Substitutions in an antibody Fv against a GFA family protein

The target is a GFA family protein from Paracoccaceae: MTDTGCSGGCPCGGVAFEGALESTRVVACHCGQCRASSGHFWASAGLREVRISGETLRWHRSSPGHERGFCGHCGAFLFWRPVGAARVAVSAAAVTSGPALRLDRHIFTADKGAYYEITDPLPCFEGDDTAPGATPWYPAPSSA

The starting Fv, with VH and VL each numbered sequentially, is: VH: EVTLKESGPALVKPTQTLTLTCTFSGFSRSASKESFGWIRQPPGKALEWLANIYQYDYKSYNPSLKNRLTISKDTSKNQVVLTMTNMDPVDTATYYCARIHFHAFDVWGQGTMVTVSS VL: DIQMTQSPSSLSASVGDRVTITCLASEDIKDILAWYQQKPGKAPKLLIYAVDRLQSGVPSRFSGSGSGTDYTLTISSLQPEDFATYYCQQHIYGLITFGGGTKVEIK

The two are predicted to dock like this:
Amino acid sequence: MTDTGCSGGCPCGGVAFEGALESTRVVACHCGQCRASSGHFWASAGLREVRISGETLRWHRSSPGHERGFCGHCGAFLFWRPVGAARVAVSAAAVTSGPALRLDRHIFTADKGAYYEITDPLPCFEGDDTAPGATPWYPAPSSA
Amino acid sequence: EVTLKESGPALVKPTQTLTLTCTFSGFSRSASKESFGWIRQPPGKALEWLANIYQYDYKSYNPSLKNRLTISKDTSKNQVVLTMTNMDPVDTATYYCARIHFHAFDVWGQGTMVTVSS
Amino acid sequence: DIQMTQSPSSLSASVGDRVTITCLASEDIKDILAWYQQKPGKAPKLLIYAVDRLQSGVPSRFSGSGSGTDYTLTISSLQPEDFATYYCQQHIYGLITFGGGTKVEIK
Repeated sequence: MTDTGCSGGCPCGGVAFEGALESTRVVACHCGQCRASSGHFWASAGLREVRISGETLRWHRSSPGHERGFCGHCGAFLFWRPVGAARVAVSAAAVTSGPALRLDRHIFTADKGAYYEITDPLPCFEGDDTAPGATPWYPAPSSA
Repeated sequence: EVTLKESGPALVKPTQTLTLTCTFSGFSRSASKESFGWIRQPPGKALEWLANIYQYDYKSYNPSLKNRLTISKDTSKNQVVLTMTNMDPVDTATYYCARIHFHAFDVWGQGTMVTVSS
Repeated sequence: DIQMTQSPSSLSASVGDRVTITCLASEDIKDILAWYQQKPGKAPKLLIYAVDRLQSGVPSRFSGSGSGTDYTLTISSLQPEDFATYYCQQHIYGLITFGGGTKVEIK
């Protein structure tokens, strides 16, 4: 049972968001783009019914199908989403109001940086998120 | 629930420095993540924004008052502090602190009246 | 500096009337606009943020609209408790500007 309303933003206040948490369970992504963008594994929560506002918001097309949102003033990396998706992954650290978030699992651990160890007892997935209750990031294919 | 309370002197003499403290409570997250502002209102006049402090001590100031204002956050005491130098009778006002969510002030303190007089 | 010109500066209206207050920004404020209600002797209270989002606990007779530089607060059926001063506020480039206020008197 999710108490879903949350809000937050970047450190300088230039970008703000609010929305409904899909879960309070945070996912740590160890993939190369997430590590390069955040400086470590990137801890995120899924957010639906999102409203994002601020003149400093910038989107970088990090691959043909995905974009990463950040604040152009303070540099904070805030969002990831498939292009056209109604939902976003938001940096767990950027959530400042709402239910308490907890780290739940590690994904893409096959791409983990060599400079650290995962020392918590949480589940590790070598690839994409296959945890029970994970919300798909892509809609089911339409019939052709 | 988040609550805010302003405190400071009710009377200040011209040229003195005003220090106002806003004490906040009722939140479960790190105080360093909370964002706040100070707003004043001279008797019978409109609201005037003074300063904001955002997450991790990012700050902004009303440009017309920037040289007179300092805002800080003391997370160990759950306080936001405003300092305003060289007070003048025109600075007589009610001073409010407020929390910032989604670019707006969603929770306000009750305000504290500051009179600047000889 | 972005200036916010609020009009009218005051108005009188009867209970049940539709009241419209406007706020004109000196430049595009990217829909970063809020409205506040203030009763005499009290702190302001947030009514609407992000142009059209009602703050929790605010009656549905209040609504906001607009974009770019032109913004409007509407009270669809004025009630006796709506006697107050109303302020708009922008928050772009890390700076805040309030409008000059609109005093609404019931009559």

Every structure and binding outcome here is computed rather than measured.

What happens when VH His101 changes to Tyr? The variant is a better predicted binder and becomes the running best. The histidine only grazes target Ser7 and Ser97, whereas the tyrosine rests against Ser7 and hydrogen-bonds to target Glu18. Its longer reach and hydroxyl probably turn a marginal position into a useful one.

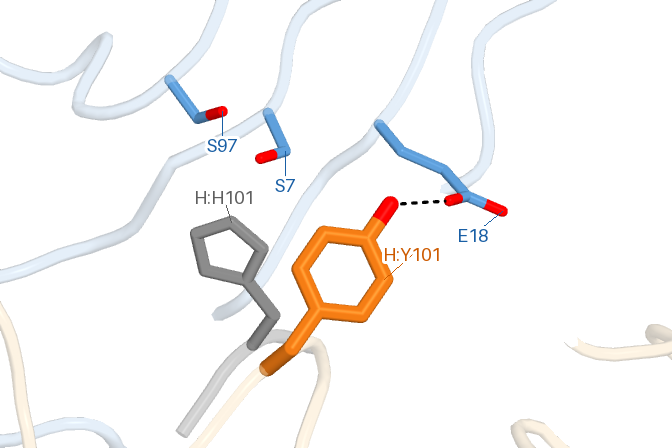
VH His101 (gray) to Tyr (orange), with target Ser7, Glu18 and Ser97 in blue. These views use one predicted model apiece and draw its polar contacts as dashes; some don't hold up in repeat predictions, and the text doesn't count them.

How does VL Ile32 to Tyr fare? It is expected to be a far weaker binder than the running best. The isoleucine lies against target Gly54, while the tyrosine variant cannot be placed reliably on the target. A large ring may not fit so close to the target backbone.

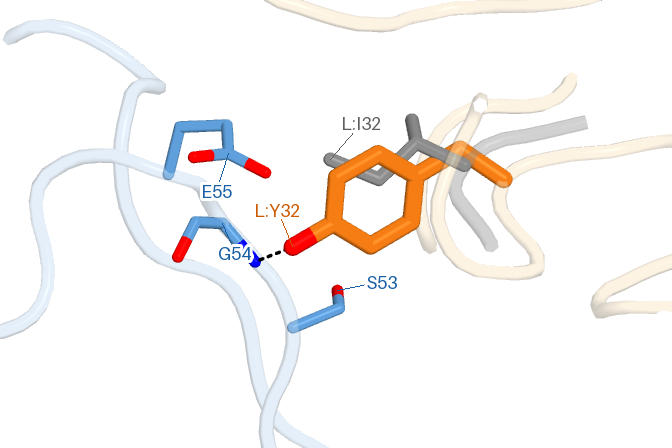
VL Ile32 to Tyr, with target Ser53, Gly54 and Glu55.

What does VH Phe102 to Val do? It gives a poorer predicted binder, so Phe stays. The ring lies across target Ala16, Phe17, Glu18, Arg51 and Ser53, but valine only skims Ala16, Glu18 and Ser53. A new hydrogen bond from VH His103 to target Ser53 apparently cannot repay the lost packing.

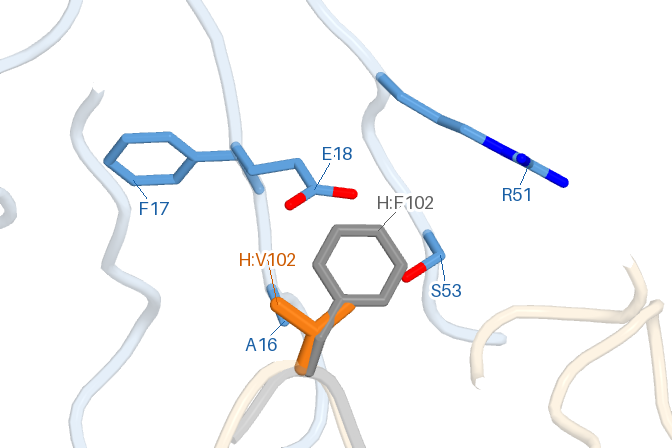
VH Phe102 to Val, with target Ala16, Phe17, Glu18, Arg51 and Ser53.

What if VL Arg53 changes to Asp? A much weaker binder is expected, and Arg is kept. The arginine forms a salt bridge with target Glu18 and leans on target Arg51 despite their like charges. With aspartate, no dependable complex emerges. An acid might seem to suit Arg51, but it gives up the bridge and probably repels Glu18.

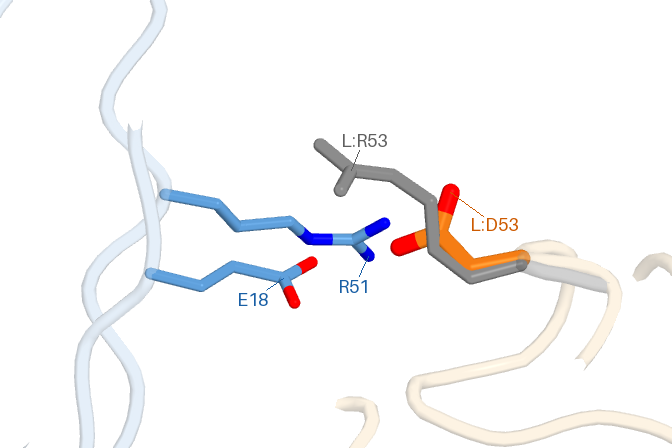
VL Arg53 to Asp, overlaid on the earlier pose, with target Glu18 and Arg51.

How does VH Arg29 to Leu compare? It is expected to be a stronger binder and becomes the running best. The arginine contacts target Thr96 and Ser97 and hydrogen-bonds to the backbone of target Pro99. Leucine loses that bond but extends the packing to target Val95. VH Ser28 now meets target Ser97 and bonds to the backbone of target Gly98, while VH Lys33 bonds to that of Val95. A compact nonpolar side chain seems to let these loops settle together.

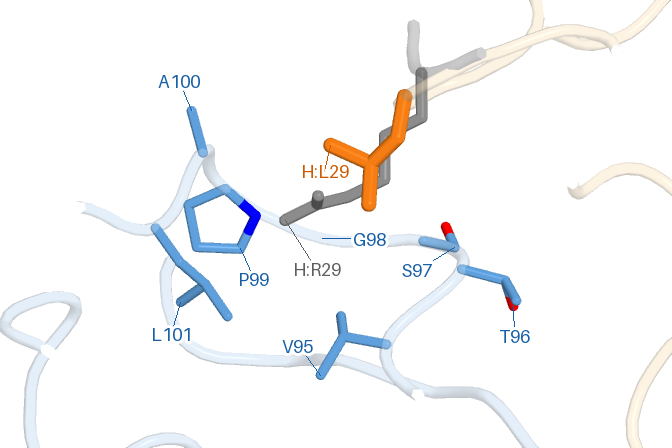
VH Arg29 to Leu, with the target stretch from Val95 to Leu101.

What follows from VH Tyr58 to Ile? The design is a far poorer predicted binder and is dropped. The tyrosine covers target Pro11, Cys12 and Cys74, and with isoleucine the binding arrangement is uncertain. A short, branched side chain probably cannot span this patch as the ring does.

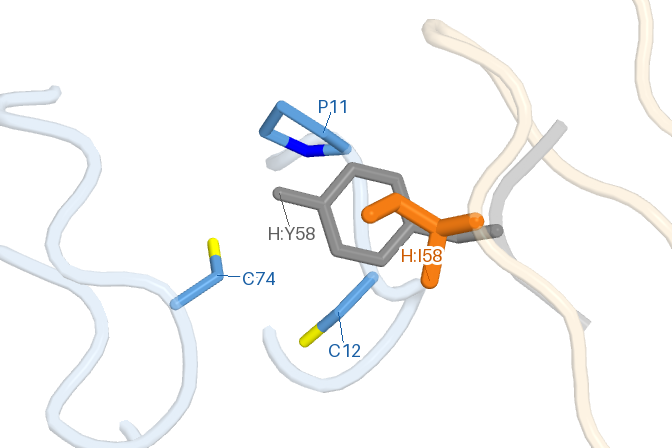
VH Tyr58 to Ile, with target Pro11, Cys12 and Cys74.

Where does VH Gln55 to Phe lead? This variant is expected to be a far weaker binder, so Gln remains. The glutamine hydrogen-bonds to the backbone of target Gly9 and Cys10, makes a main-chain bond with target Pro11, and sits against Pro11 and target Thr96. The variant has no trustworthy placement, plausibly because a phenyl ring cannot satisfy those backbone groups.

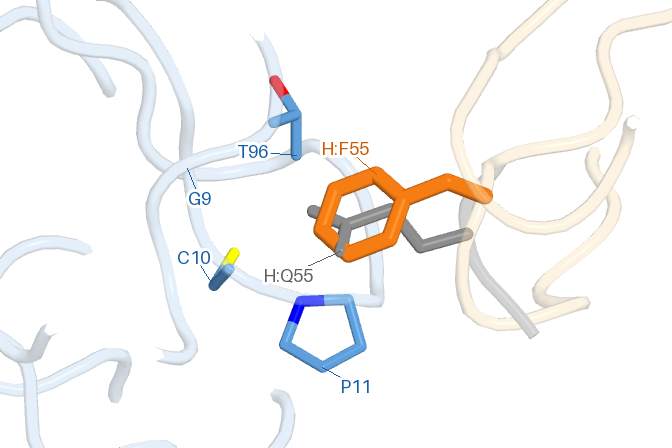
VH Gln55 to Phe, overlaid on the earlier pose, with target Gly9, Cys10, Pro11 and Thr96.

What about VH Lys33 to Trp together with VH Tyr58 to Lys? The pair makes a much poorer predicted binder and is discarded. In the running best, Lys33 bonds to the backbone of target Ala93 and Val95 and touches target Thr96, while Tyr58 covers the patch around target Pro11. The variant's contacts cannot be read with confidence, and either loss could be responsible.

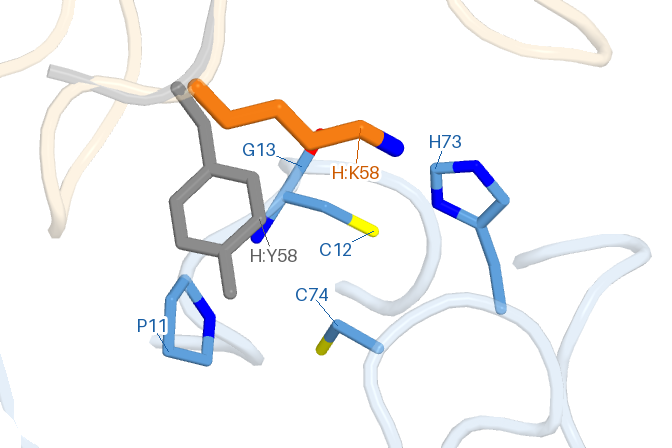
VH Tyr58 to Lys, overlaid on the earlier pose, with target Pro11, Cys12, Gly13, His73 and Cys74.

How do VL Tyr49 to Asn and VL Ile92 to Asn fare together? A far weaker binder is expected, and neither is kept. Tyr49 both presses against and hydrogen-bonds to target Glu18, whereas Asn49 makes no lasting contact. Asn92 retains the packing on target Glu55 and adds a hydrogen bond, and VL Tyr93 reaches target Thr56. However, the backbone bonds from VH Gln55 to target Pro11 and from VL Tyr93 to Glu55 disappear. Losing Tyr49 is a plausible cause, though the trial does not isolate it.

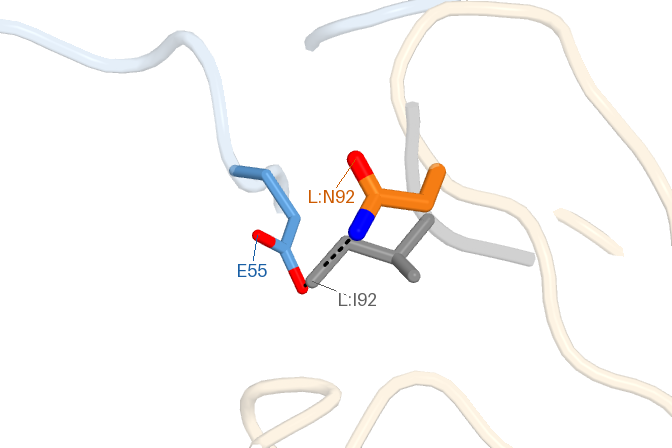
VL Ile92 to Asn, with target Glu55.

What comes of VH Tyr101 to Gly with VL His91 to Asp? The result is a far poorer predicted binder, and the running best stands. No reliable complex is modelled. Glycine removes the side chain that meets target Ser7 and Glu18, and aspartate puts an acid where histidine brushes target Gly13 and Glu55. Lost contact and charge repulsion may both contribute.

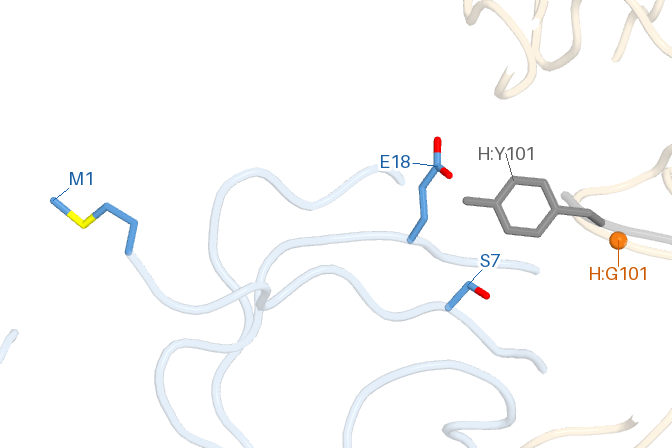
VH Tyr101 to Gly, with target Met1, Ser7 and Glu18.

What is the effect of VL Tyr93 to Lys with VL Gly94 to Gln? The design is a better predicted binder, and both substitutions enter the running best. Tyr93 lies against target Glu55 and bonds to it through the main chain, whereas lysine hardly reaches it. Position 94 trades a glancing contact with Glu55 for packing against target Cys12, and VH Gln55 loses touch with target Thr96. The Cys12 contact may explain the gain, but the two substitutions arrive together.

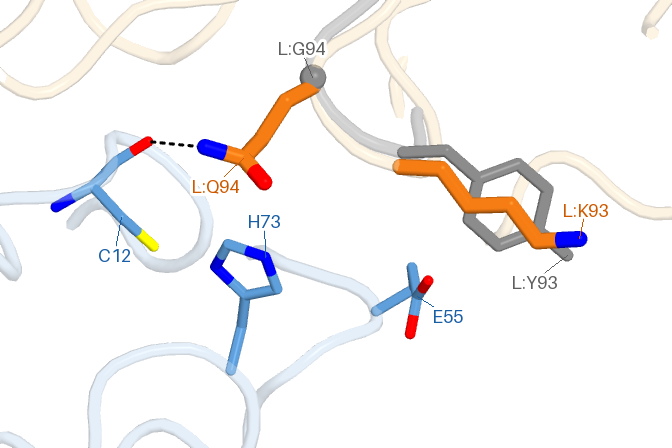
VL Tyr93 to Lys and VL Gly94 to Gln, with target Cys12, Glu55 and His73.

What does VL Lys93 to Ala do? Predicted binding is about the same, so Lys stays. Alanine makes a backbone hydrogen bond to target Glu55 in place of lysine's faint contact. The positive charge therefore seems dispensable, which points toward VL Gln94 as the likelier source of the preceding gain.

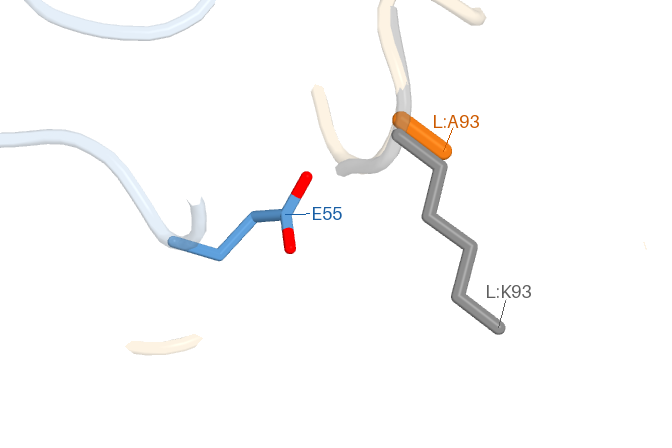
VL Lys93 to Ala, with target Glu55.

How does VL Ala50 to Met with VL Lys93 to Arg compare? It is expected to be a weaker binder and is set aside. Alanine grazes target Arg51, while methionine settles on target Ser53. VH His103 loses its own packing on Ser53, and VL Asp52 its salt bridge to Arg51. Arg93, like lysine, scarcely meets target Glu55, so crowding by methionine is the likelier explanation, though it is not tested alone.

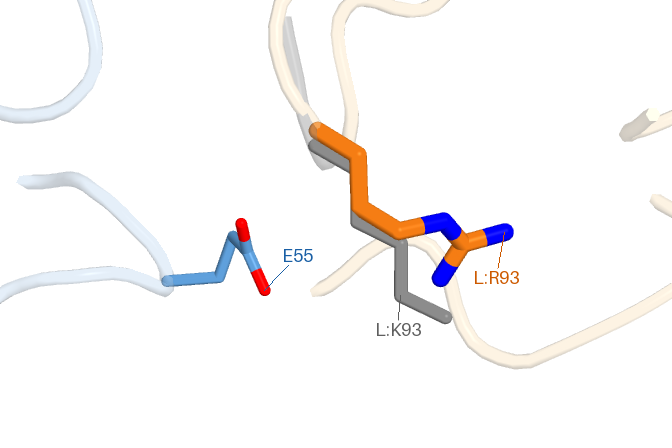
VL Lys93 to Arg, with target Glu55.

What if VH Phe102 changes to Trp? The variant is a far poorer predicted binder, and Phe is retained. Tryptophan covers the same target residues and adds a hydrogen bond to target Glu18, while VH His103 gains one to target Ser53. Yet VL Tyr49 no longer rests on Glu18, and the salt bridges from VL Arg53 to Glu18 and VL Asp52 to target Arg51 break. The larger ring appears to gain its contact at its neighbours' expense.

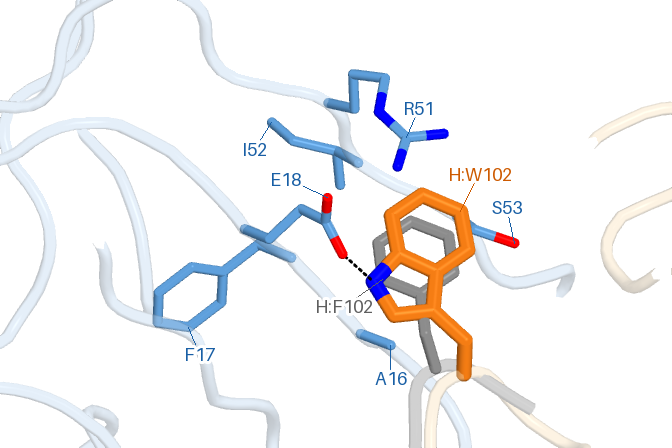
VH Phe102 to Trp, with target Ala16, Phe17, Glu18, Arg51, Ile52 and Ser53.

How does VH His103 to Gln turn out? A weaker binder is expected, so His stays. Histidine nestles against target Ala16 and Ser53 and bonds to the Ser53 backbone. Glutamine keeps the Ala16 contact and bonds to Ser53 and the backbone of target Gly14, while VH Gln55 regains target Thr96. The ring's packing and backbone bond at Ser53 may be worth more than these replacements.

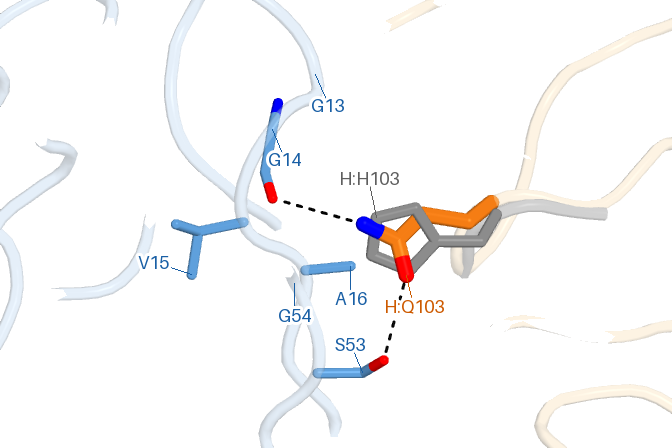
VH His103 to Gln, with target Gly14, Ala16, Ser53 and their neighbours.

What happens with VL Asp52 to Gln? It is expected to bind about as well, and the running best is unchanged. Aspartate forms a salt bridge with target Arg51, whereas glutamine holds no steady contact. The bridge apparently adds little, perhaps because pairing the charges barely repays the cost of removing their water.

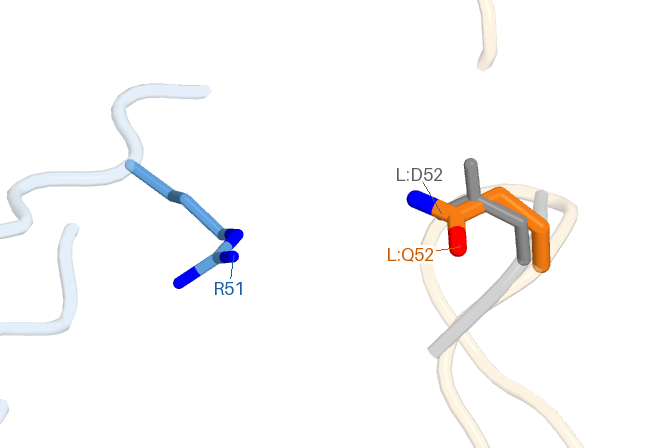
VL Asp52 to Gln, with target Arg51.

The overall best design carries VH Arg29 to Leu, VH His101 to Tyr, VL Tyr93 to Lys and VL Gly94 to Gln. It is a far better predicted binder than the start, with a confidently modelled interface.

Its sequence is: VH: EVTLKESGPALVKPTQTLTLTCTFSGFSLSASKESFGWIRQPPGKALEWLANIYQYDYKSYNPSLKNRLTISKDTSKNQVVLTMTNMDPVDTATYYCARIYFHAFDVWGQGTMVTVSS VL: DIQMTQSPSSLSASVGDRVTITCLASEDIKDILAWYQQKPGKAPKLLIYAVDRLQSGVPSRFSGSGSGTDYTLTISSLQPEDFATYYCQQHIKQLITFGGGTKVEIK

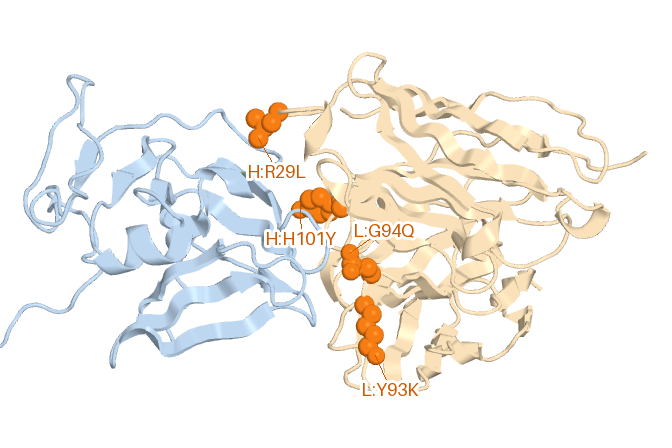
The final complex, with the target pale blue, the binder pale orange and the substituted side chains as orange spheres.

Against this target, the predictions favor rings of the right size at the strand bearing target Ala16 and Glu18: Tyr at VH 101, Phe at VH 102 and His at VH 103, with VL Arg53 and probably VL Tyr49 also holding Glu18. The target loop around Pro11 and Cys12 suits the hydrogen-bonding VH Gln55, the aromatic VH Tyr58 and probably VL Gln94. Compact nonpolar side chains are preferred at VH 29, by target Val95, and VL 32, by target Gly54. VH Lys33 supplies backbone hydrogen bonds, though it is never varied alone, while VL 52 and VL 93 look tolerant.

The predictions disfavor shrinking or enlarging VH Phe102, an acid at VL 53, a nonpolar ring at VH 55, and extra bulk that disturbs neighbouring contacts. An added hydrogen bond does not by itself make a better predicted binder.